Scientist: The target is the bacterial probable endolytic peptidoglycan transglycosylase RlpA.

Target sequence: MRLLKFVCFSSVLGLLYACSPKVSQQGKASYYADKFDGRKTASGEIFRNHKLTAAHKTLPFGTKVKVTNLNNGKTVKVRVNDRGPFVAGRIIDLSKKAAKKIDIDKEGVAKVKITYKK

Starting minibinder: DLLDRLSPSQRAKYLKSEEKMGRLKREFAREYDKAGQDPDHPKVKRLARKAERFSEKMEETYLRILRSLP

Computed backbone of the complex, before any changes:
């Protein structure tokens, strides 16, 4: 239950540097339509189709997230700069560039696993 | 792309709805930070539910339109 506490017990000095456990979440991903290029995100940053960014409901802005398409095993790393999606079962919305890197752009919606450090 | 299949009028309505969703997302982000990033704070939960209901209504409307397209 207390993963950070358990990790910290292995070695005081080493655990202080390694007390950043990875977390994963599974769900569905989609991506932004091209026409949203230039719109302001919830972080205040301007959305760009060609940057590797994503929306997540609660992860801090700036969090780097590894997204794995569970159908083909392809991965892409994105930075969280927006909030949402607010749709049951959807955990992340990707920029068009990120979606293309893992072949989600042709299917619209795909099963993914996301991995990130707390 | 889904938006390319809509008429100009339908596309304009969809984009106006997405502008409203953008405002809800920004309001959620502000209140989430004010609440110490507590997802169980009452105001945060209310905003999340409001965003979910609006998103569901948007999806239902545009799926109905899409089913009517050739």
């Amino acid at each position: 239950m207390r993963l950070l506490k358990f990790v910290c017990f292995s070695s005081v000095l080493g655990l202080l540097y390694a007390c950043s456990p990875k977390v994963s979440q599974q769900g569905k991903a989609s991506y932004y339509a091209d026409k949203f290029d230039g719109r302001k995100t919830a972080s205040g940053e301007i959305f760009r189709n060609h940057k590797l960014t994503a929306a997540h409901k609660t992860l801090p802005f700036g969090t780097k997230v590894k997204v794995t398409n569970l159908n083909n095993g392809k991965t892409v790393k994105v930075r969280v700069n927006d909030r949402g999606p607010f749709v049951a079962g959807r955990i992340i919305d990707l920029s068009k560039k990120a979606a293309k890197k893992i072949d989600i752009d042709k299917e619209g919606v795909a099963k993914v696993k996301i991995t990130y450090k707390k | 792309d889904l938006l390319d299949r809509l008429s100009p009028s339908q596309r304009a309505k969809y984009l106006k709805s997405e502008e409203k969703m953008g405002r809800l997302k920004r309001e959620f982000a502000r209140e989430y930070d004010k609440a110490g990033q507590d997802p169980d704070h009452p105001k945060v939960k209310r905003l999340a539910r409001k965003a979910e209901r609006f998103s569901e209504k948007m999806e239902e409307t545009y799926l109905r339109i899409l089913r009517s397209l050739p």

All structures and outcomes here are computed rather than measured, with each effect drawn from a comparison of predicted interfaces.

Does E18I in the binder damage its interface with the target?

Colleague: No, it likely benefits binding greatly. Glu18, on the binder's first helix, lies against target Phe36, whereas isoleucine also reaches Lys35 and Arg39. A branched hydrophobic side chain seems to suit the aromatic ring and the carbon stems of those basic residues. This candidate becomes the reference, the design that further substitutions build on and are compared with.

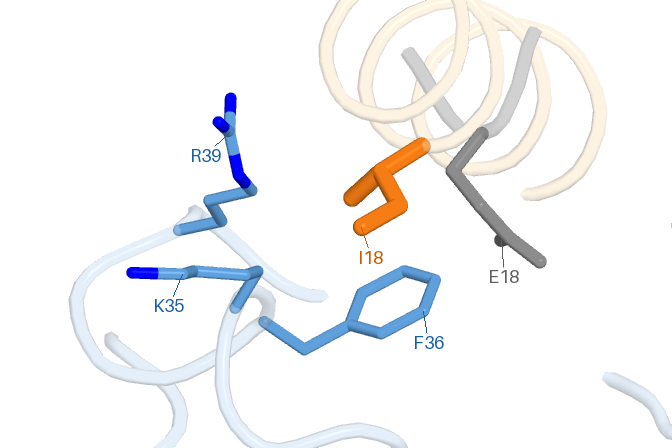
E18I beside target Lys35, Phe36 and Arg39, with the old side chain gray, the new one orange and target residues blue. Dashes in these pictures mark polar contacts in a single prediction; only those that persist from model to model count as bonds in the text.

Scientist: What is the impact of K25M with A51L on binding strength?

Colleague: Predicted strength falls sharply. In the reference, Lys25 forms a salt bridge with target Asp82 and leans on Arg83, while Ala51, on the binder's second helix, touches target Phe86. The candidate cannot be placed reliably. Lost charge pairing or crowding by leucine could be responsible.

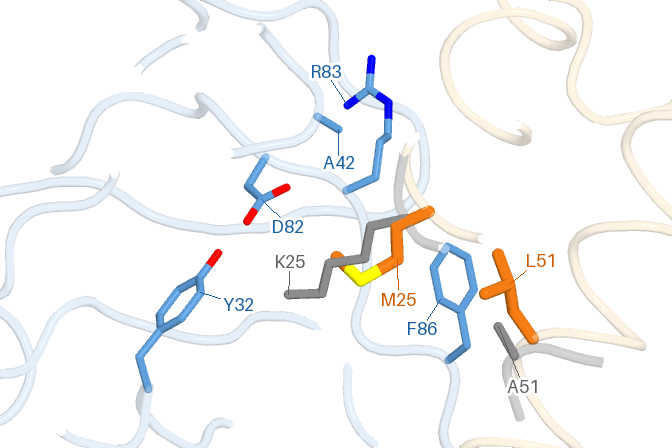
K25M and A51L with target Tyr32, Ala42, Asp82, Arg83 and Phe86.

Scientist: Is E52V with S55L worth pursuing?

Colleague: No, it is predicted to bind far worse. On the second helix, Glu52 rests on target Phe86, and Ser55 grazes target Phe86 and Val87. Greasier side chains might seem suitable there, but the candidate's docking is too uncertain for contacts to explain the loss.

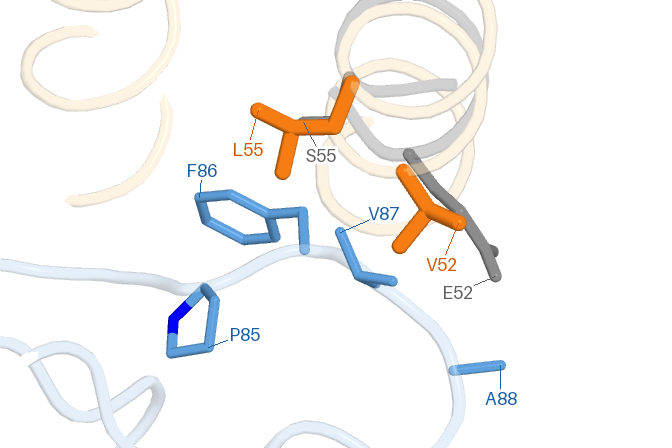
E52V and S55L, laid onto the reference's pose, near target Pro85, Phe86, Val87 and Ala88.

Scientist: Y32Q with A48Y: keep or toss?

Colleague: Either, as modelled binding is about the same. Binder Tyr32, on the first helix, touches target Thr58 and hydrogen-bonds to its backbone. Glutamine bonds instead to the target's Lys57 backbone and Arg83. On the second helix, tyrosine at 48 keeps alanine's contact with target Phe86 and adds Lys57, which binder Phe28 gives up. These trades may cancel, and the reference stays.

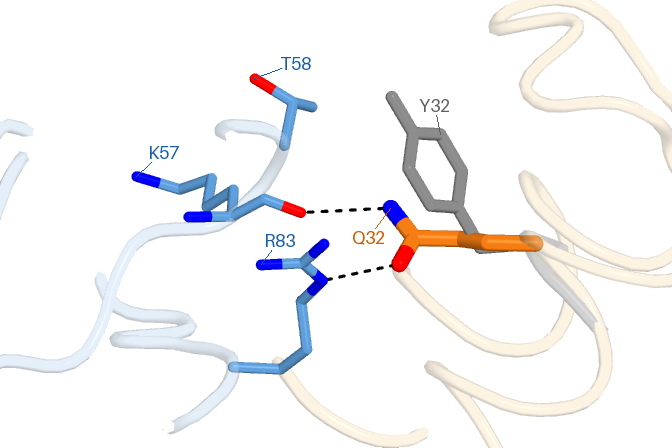
Y32Q beside target Lys57, Thr58 and Arg83.

Scientist: Is L15Y with I18W expected to keep, gain or lose binding?

Colleague: It is likely to lose binding. First-helix position 15 touches target Lys35 as either leucine or tyrosine. Tryptophan at 18 retains target Phe36 but loses Lys35 and Arg39, suggesting that its broad ring fits less well than isoleucine, though the two substitutions are not separated.

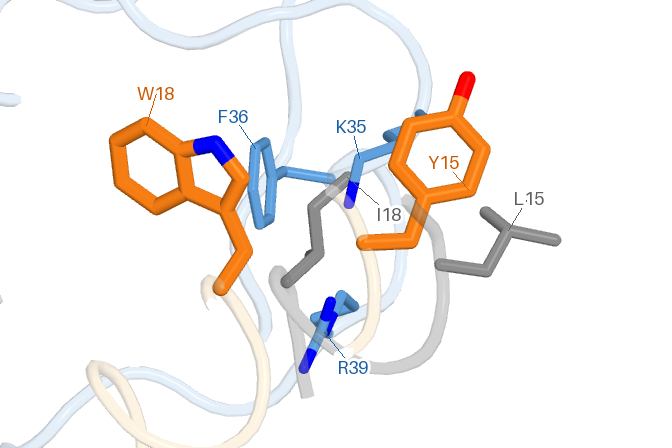
L15Y and I18W near target Lys35, Phe36 and Arg39.

Scientist: Does E52F damage the interface?

Colleague: No, binding likely holds. Glutamate touches target Phe86, and phenylalanine adds Lys57 and Val87. Binder Arg26 gains packing against target Lys40, but binder Phe28 loses target Lys57. The extra aromatic surface brings no clear advantage, so the reference keeps Glu52.

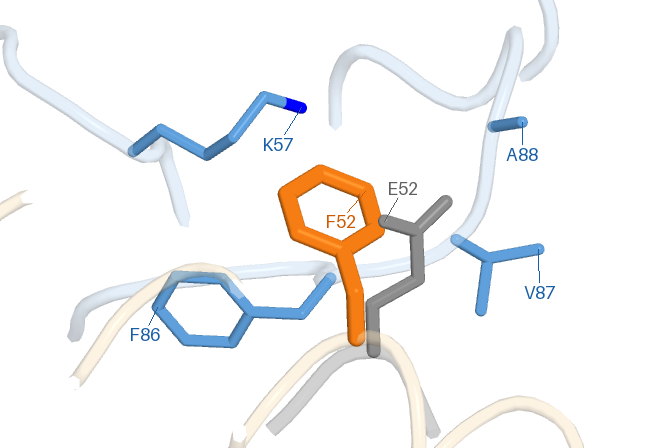
E52F with target Lys57, Phe86, Val87 and Ala88.

Scientist: How do A51I and E52V together affect binding strength?

Colleague: It drops steeply in the prediction. Both original residues touch target Phe86, and the candidate has no dependable bound arrangement. Isoleucine and valine branch close to the backbone, which might strain the helix when they sit side by side.

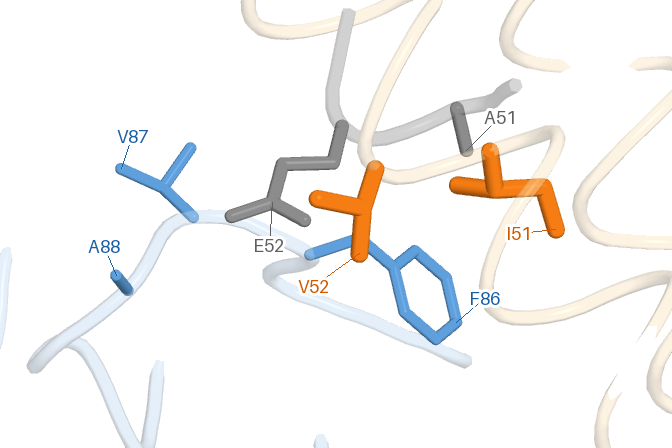
A51I and E52V near target Phe86, Val87 and Ala88.

Scientist: Is Y14S with A51F worth taking further?

Colleague: No, its computed binding is much worse. Tyr14, on the first helix, brushes target Ala33 and Lys35, while serine makes no consistent contact. Position 51 still touches target Phe86. Binder Ala29 settles against target Phe61, but binder Leu15, Arg26 and Phe28 lose contacts with target Lys35, Lys40 and Lys57, respectively. Such scattered changes suggest that the whole binder shifts.

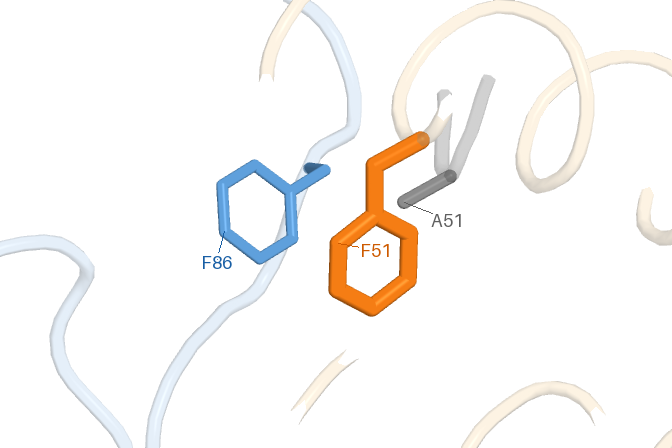
A51F beside target Phe86.

Scientist: Keep or toss A29M?

Colleague: Toss, since predicted binding worsens greatly. Ala29, on the first helix, only just reaches target Ala42, Phe61 and Arg83. With methionine, the binder's placement becomes uncertain. I infer that there is little room here, even though alanine's contacts are light.

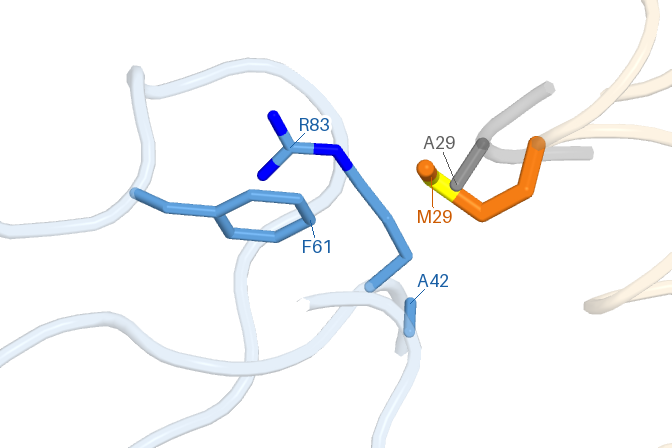
A29M with target Ala42, Phe61 and Arg83.

Scientist: Should I18D with A48Y keep, gain or lose binding?

Colleague: It is likely to lose a great deal. The reference's Ile18 meets target Lys35, Phe36 and Arg39, and its Ala48 meets target Phe86, but this candidate gives no trustworthy complex. Because A48Y is tolerated alongside Y32Q, suspicion falls on aspartate. Despite the positive charges nearby, position 18 appears to need nonpolar surface.

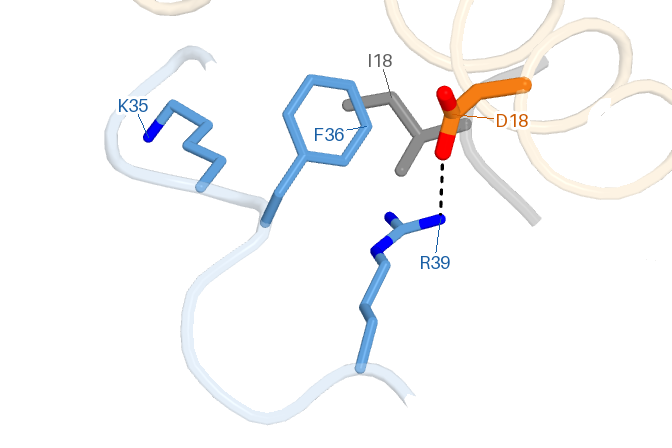
I18D beside target Lys35, Phe36 and Arg39.

Scientist: Do R26Y and A48F harm the interface?

Colleague: Yes, binding likely suffers badly. Arg26, on the first helix, hydrogen-bonds to the backbone of target Lys40, whereas tyrosine merely skims Ala42. Phenylalanine at 48 adds target Lys57 to Phe86, while binder Phe28 loses Lys57. Binder Lys25 and Ser55 gain contact with target Phe86, perhaps too little to offset the missing hydrogen bond.

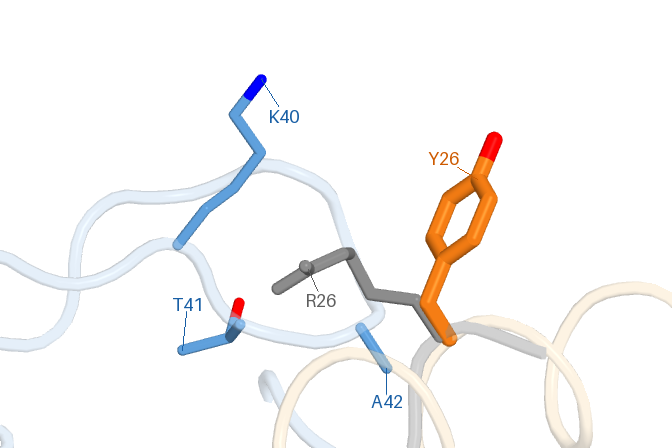
R26Y near target Lys40, Thr41 and Ala42.

Scientist: What do Y14E and K25Q do to binding strength?

Colleague: Expected strength decreases greatly. They replace Tyr14, with its faint contacts to target Ala33 and Lys35, and Lys25, the partner of target Asp82. No reliable placement emerges. Both candidates that neutralize position 25 fare very poorly, suggesting that its charge matters, although each carries a second substitution.

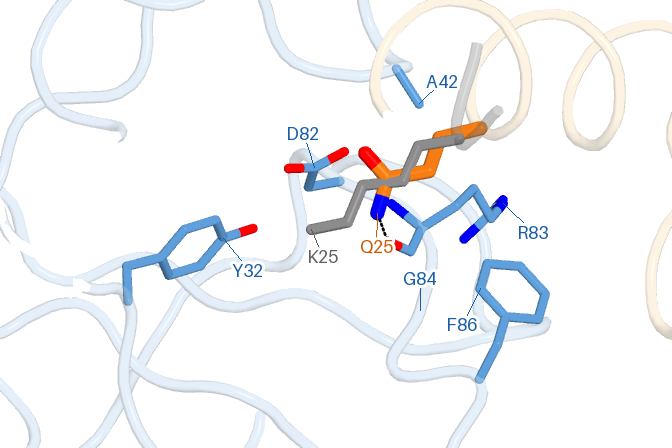
K25Q among target Tyr32, Asp82, Arg83 and Phe86.

Scientist: Does A29Q with E59W merit pursuing?

Colleague: No, it is modelled to bind worse. Glutamine at 29 makes firmer contact than alanine with target Phe61 and Arg83, hydrogen-bonding to the latter. However, second-helix Glu59 loses its salt bridge to target Arg90, and tryptophan scarcely reaches target Glu107 and Val109. Binder Tyr32 also loses its bond to the target's Thr58 backbone. Either loss could outweigh the gains.

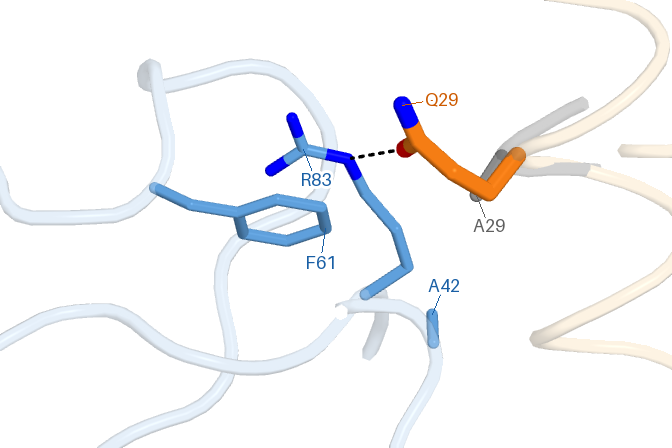
A29Q with target Ala42, Phe61 and Arg83.

Scientist: E52P: keep or toss?

Colleague: Toss, because computed binding is far worse. Glu52 lies against target Phe86, but with proline the docking is unresolved. Proline lacks the backbone hydrogen that a helix uses for bonding, so it probably distorts this stretch.

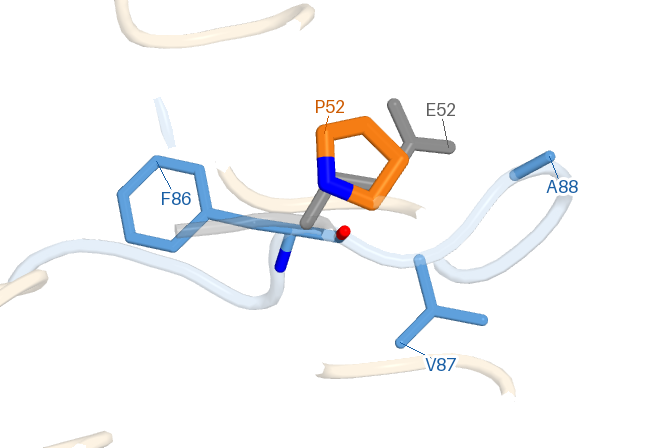
E52P near target Phe86, Val87 and Ala88.

Scientist: Would F28Y with E52Q keep, gain or lose binding?

Colleague: It is likely to gain binding. Phe28, on the first helix, contacts target Lys57, Arg83 and Phe86. Tyrosine keeps the last two and hydrogen-bonds to the Lys57 backbone, presumably through its added hydroxyl. Glutamine at 52 preserves contact with target Phe86, which binder Met21 now touches too. The new bond is a plausible cause, though neither substitution is isolated. Both join E18I in the reference.

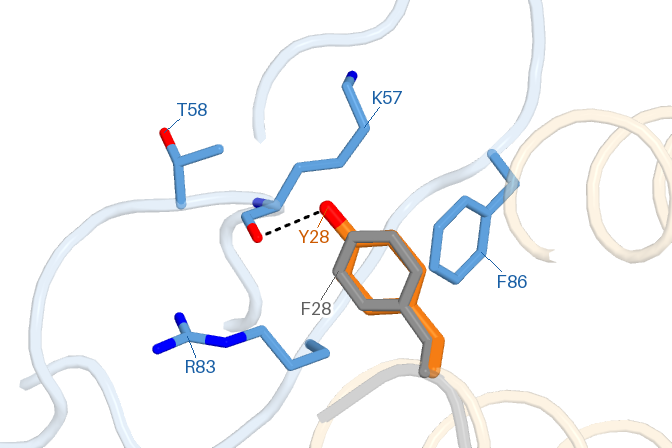
F28Y beside target Lys57, Thr58, Arg83 and Phe86.

Scientist: Does A51M with Q52R damage the interface?

Colleague: Yes, binding likely suffers. Both positions still touch target Phe86, and arginine adds Ala88, but binder Met21 loses its contact with that ring. The longer side chains may disturb how the two helices meet it.

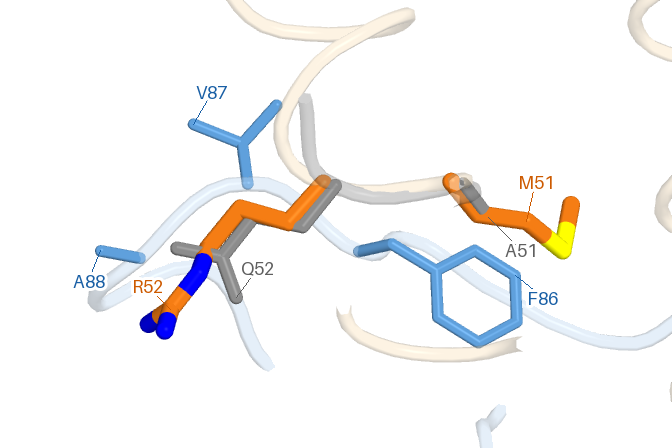
A51M and Q52R near target Phe86, Val87 and Ala88.

Scientist: What is the impact of K25R with A48G?

Colleague: Predicted strength is essentially unaffected. Arginine keeps lysine's contacts with target Asp82 and Arg83, adding a salt bridge to Asp93 and hydrogen bonds to the target's Tyr32 and Arg83 backbone. Binder Arg26 and Ala29 also gain packing. However, glycine at 48 hardly reaches target Phe86, binder Met21 leaves it, and binder Tyr28 loses its hydrogen bond. Gains and losses seem to balance, and neither substitution is retained.

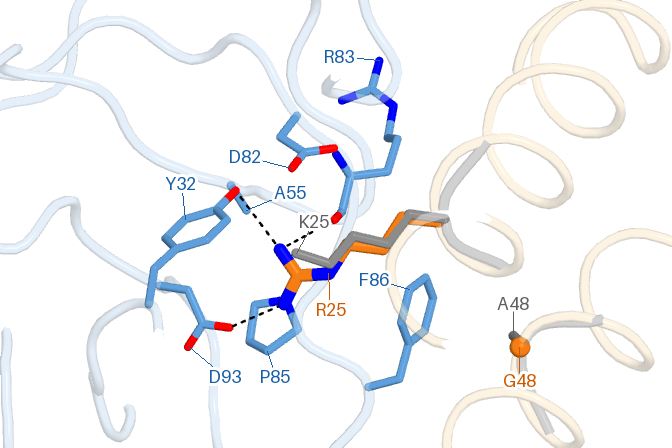
K25R and A48G among target Tyr32, Asp82, Arg83, Phe86 and Asp93.

Scientist: Is G22A with A29G worth pursuing?

Colleague: Yes, it is predicted to bind better. Gly22, on the first helix, has no stable contact, whereas alanine meets target Phe36 and Arg39. Glycine at 29 still brushes target Ala42 and Arg83, but no longer Phe61. Binder Arg26 gains packing with target Lys40 and Thr41, and binder Tyr32 with target Arg83, while binder Lys25 loses its packing there. Adding one methyl group and removing another may seat the helix better. Both substitutions enter the reference.

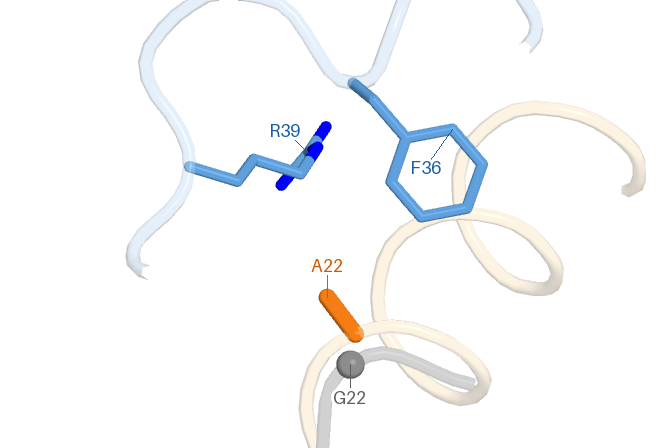
G22A beside target Phe36 and Arg39.

Scientist: K25R alone: keep or toss?

Colleague: Either, as expected binding is about the same. In this reference, Lys25 hydrogen-bonds to the backbone of target Arg83. Arginine keeps that bond, lies against target Tyr32, Asp82 and Arg83, and forms a salt bridge with Asp93. The contacts do not explain the lack of gain, and lysine stays.

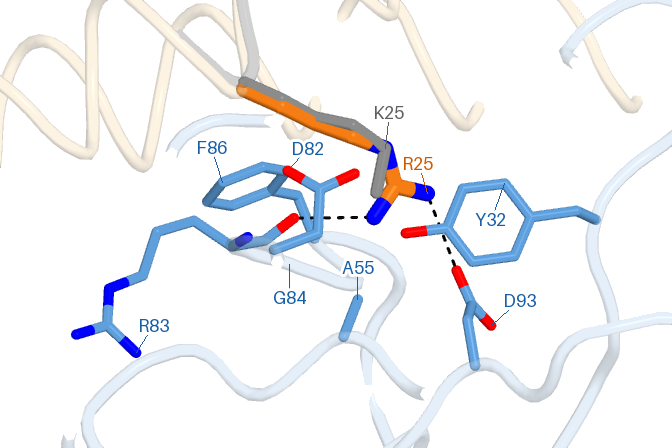
K25R among target Tyr32, Asp82, Arg83 and Asp93.

Scientist: Which design is best overall?

Colleague: The one carrying E18I, G22A, F28Y, A29G and E52Q. Its interface is confidently modelled, and its predicted binding is far better than the starting design's.

Final sequence: DLLDRLSPSQRAKYLKSIEKMARLKREYGREYDKAGQDPDHPKVKRLARKAQRFSEKMEETYLRILRSLP

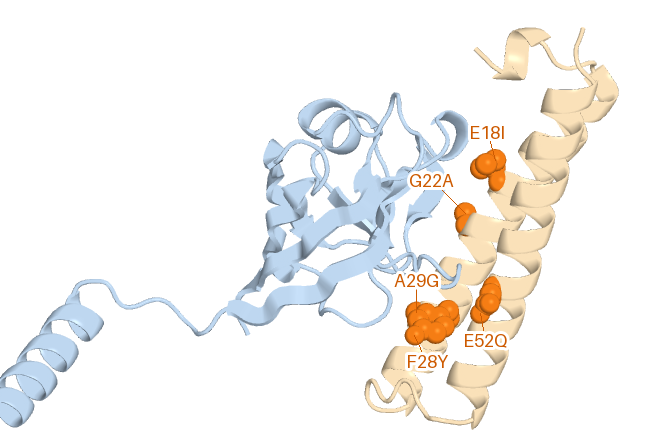
The final complex, with the target pale blue, the binder pale orange and side chains that differ from the start as orange spheres.

Scientist: What does this target want from a binder?

Colleague: The predictions favor compact nonpolar side chains against target Lys35, Phe36 and Arg39. Isoleucine at binder position 18 has the clearest support, with Leu15 and Ala22 alongside. Target Phe86 is surrounded by binder Met21, Tyr28, Ala51 and Gln52, and position 52 also tolerates glutamate or phenylalanine.

They also favor hydrogen bonds to the target's backbone, from binder Lys25, Arg26, Tyr28 and Tyr32 to target Arg83, Lys40, Lys57 and Thr58, respectively. Lysine and arginine serve about equally at 25, position 29 seems best kept small, and binder Glu59 supplies an acidic partner for target Arg90.

The clearest things to avoid are methionine at 29 and proline at 52. With less certainty, because the substitutions come in pairs, the predictions also disfavor aspartate or tryptophan at 18, a neutral residue at 25, tyrosine at 26, bulk at 51, valine at 52 and tryptophan at 59. Extra contacts alone do not ensure better predicted binding, so a new side chain should fit while preserving those its neighbors already make.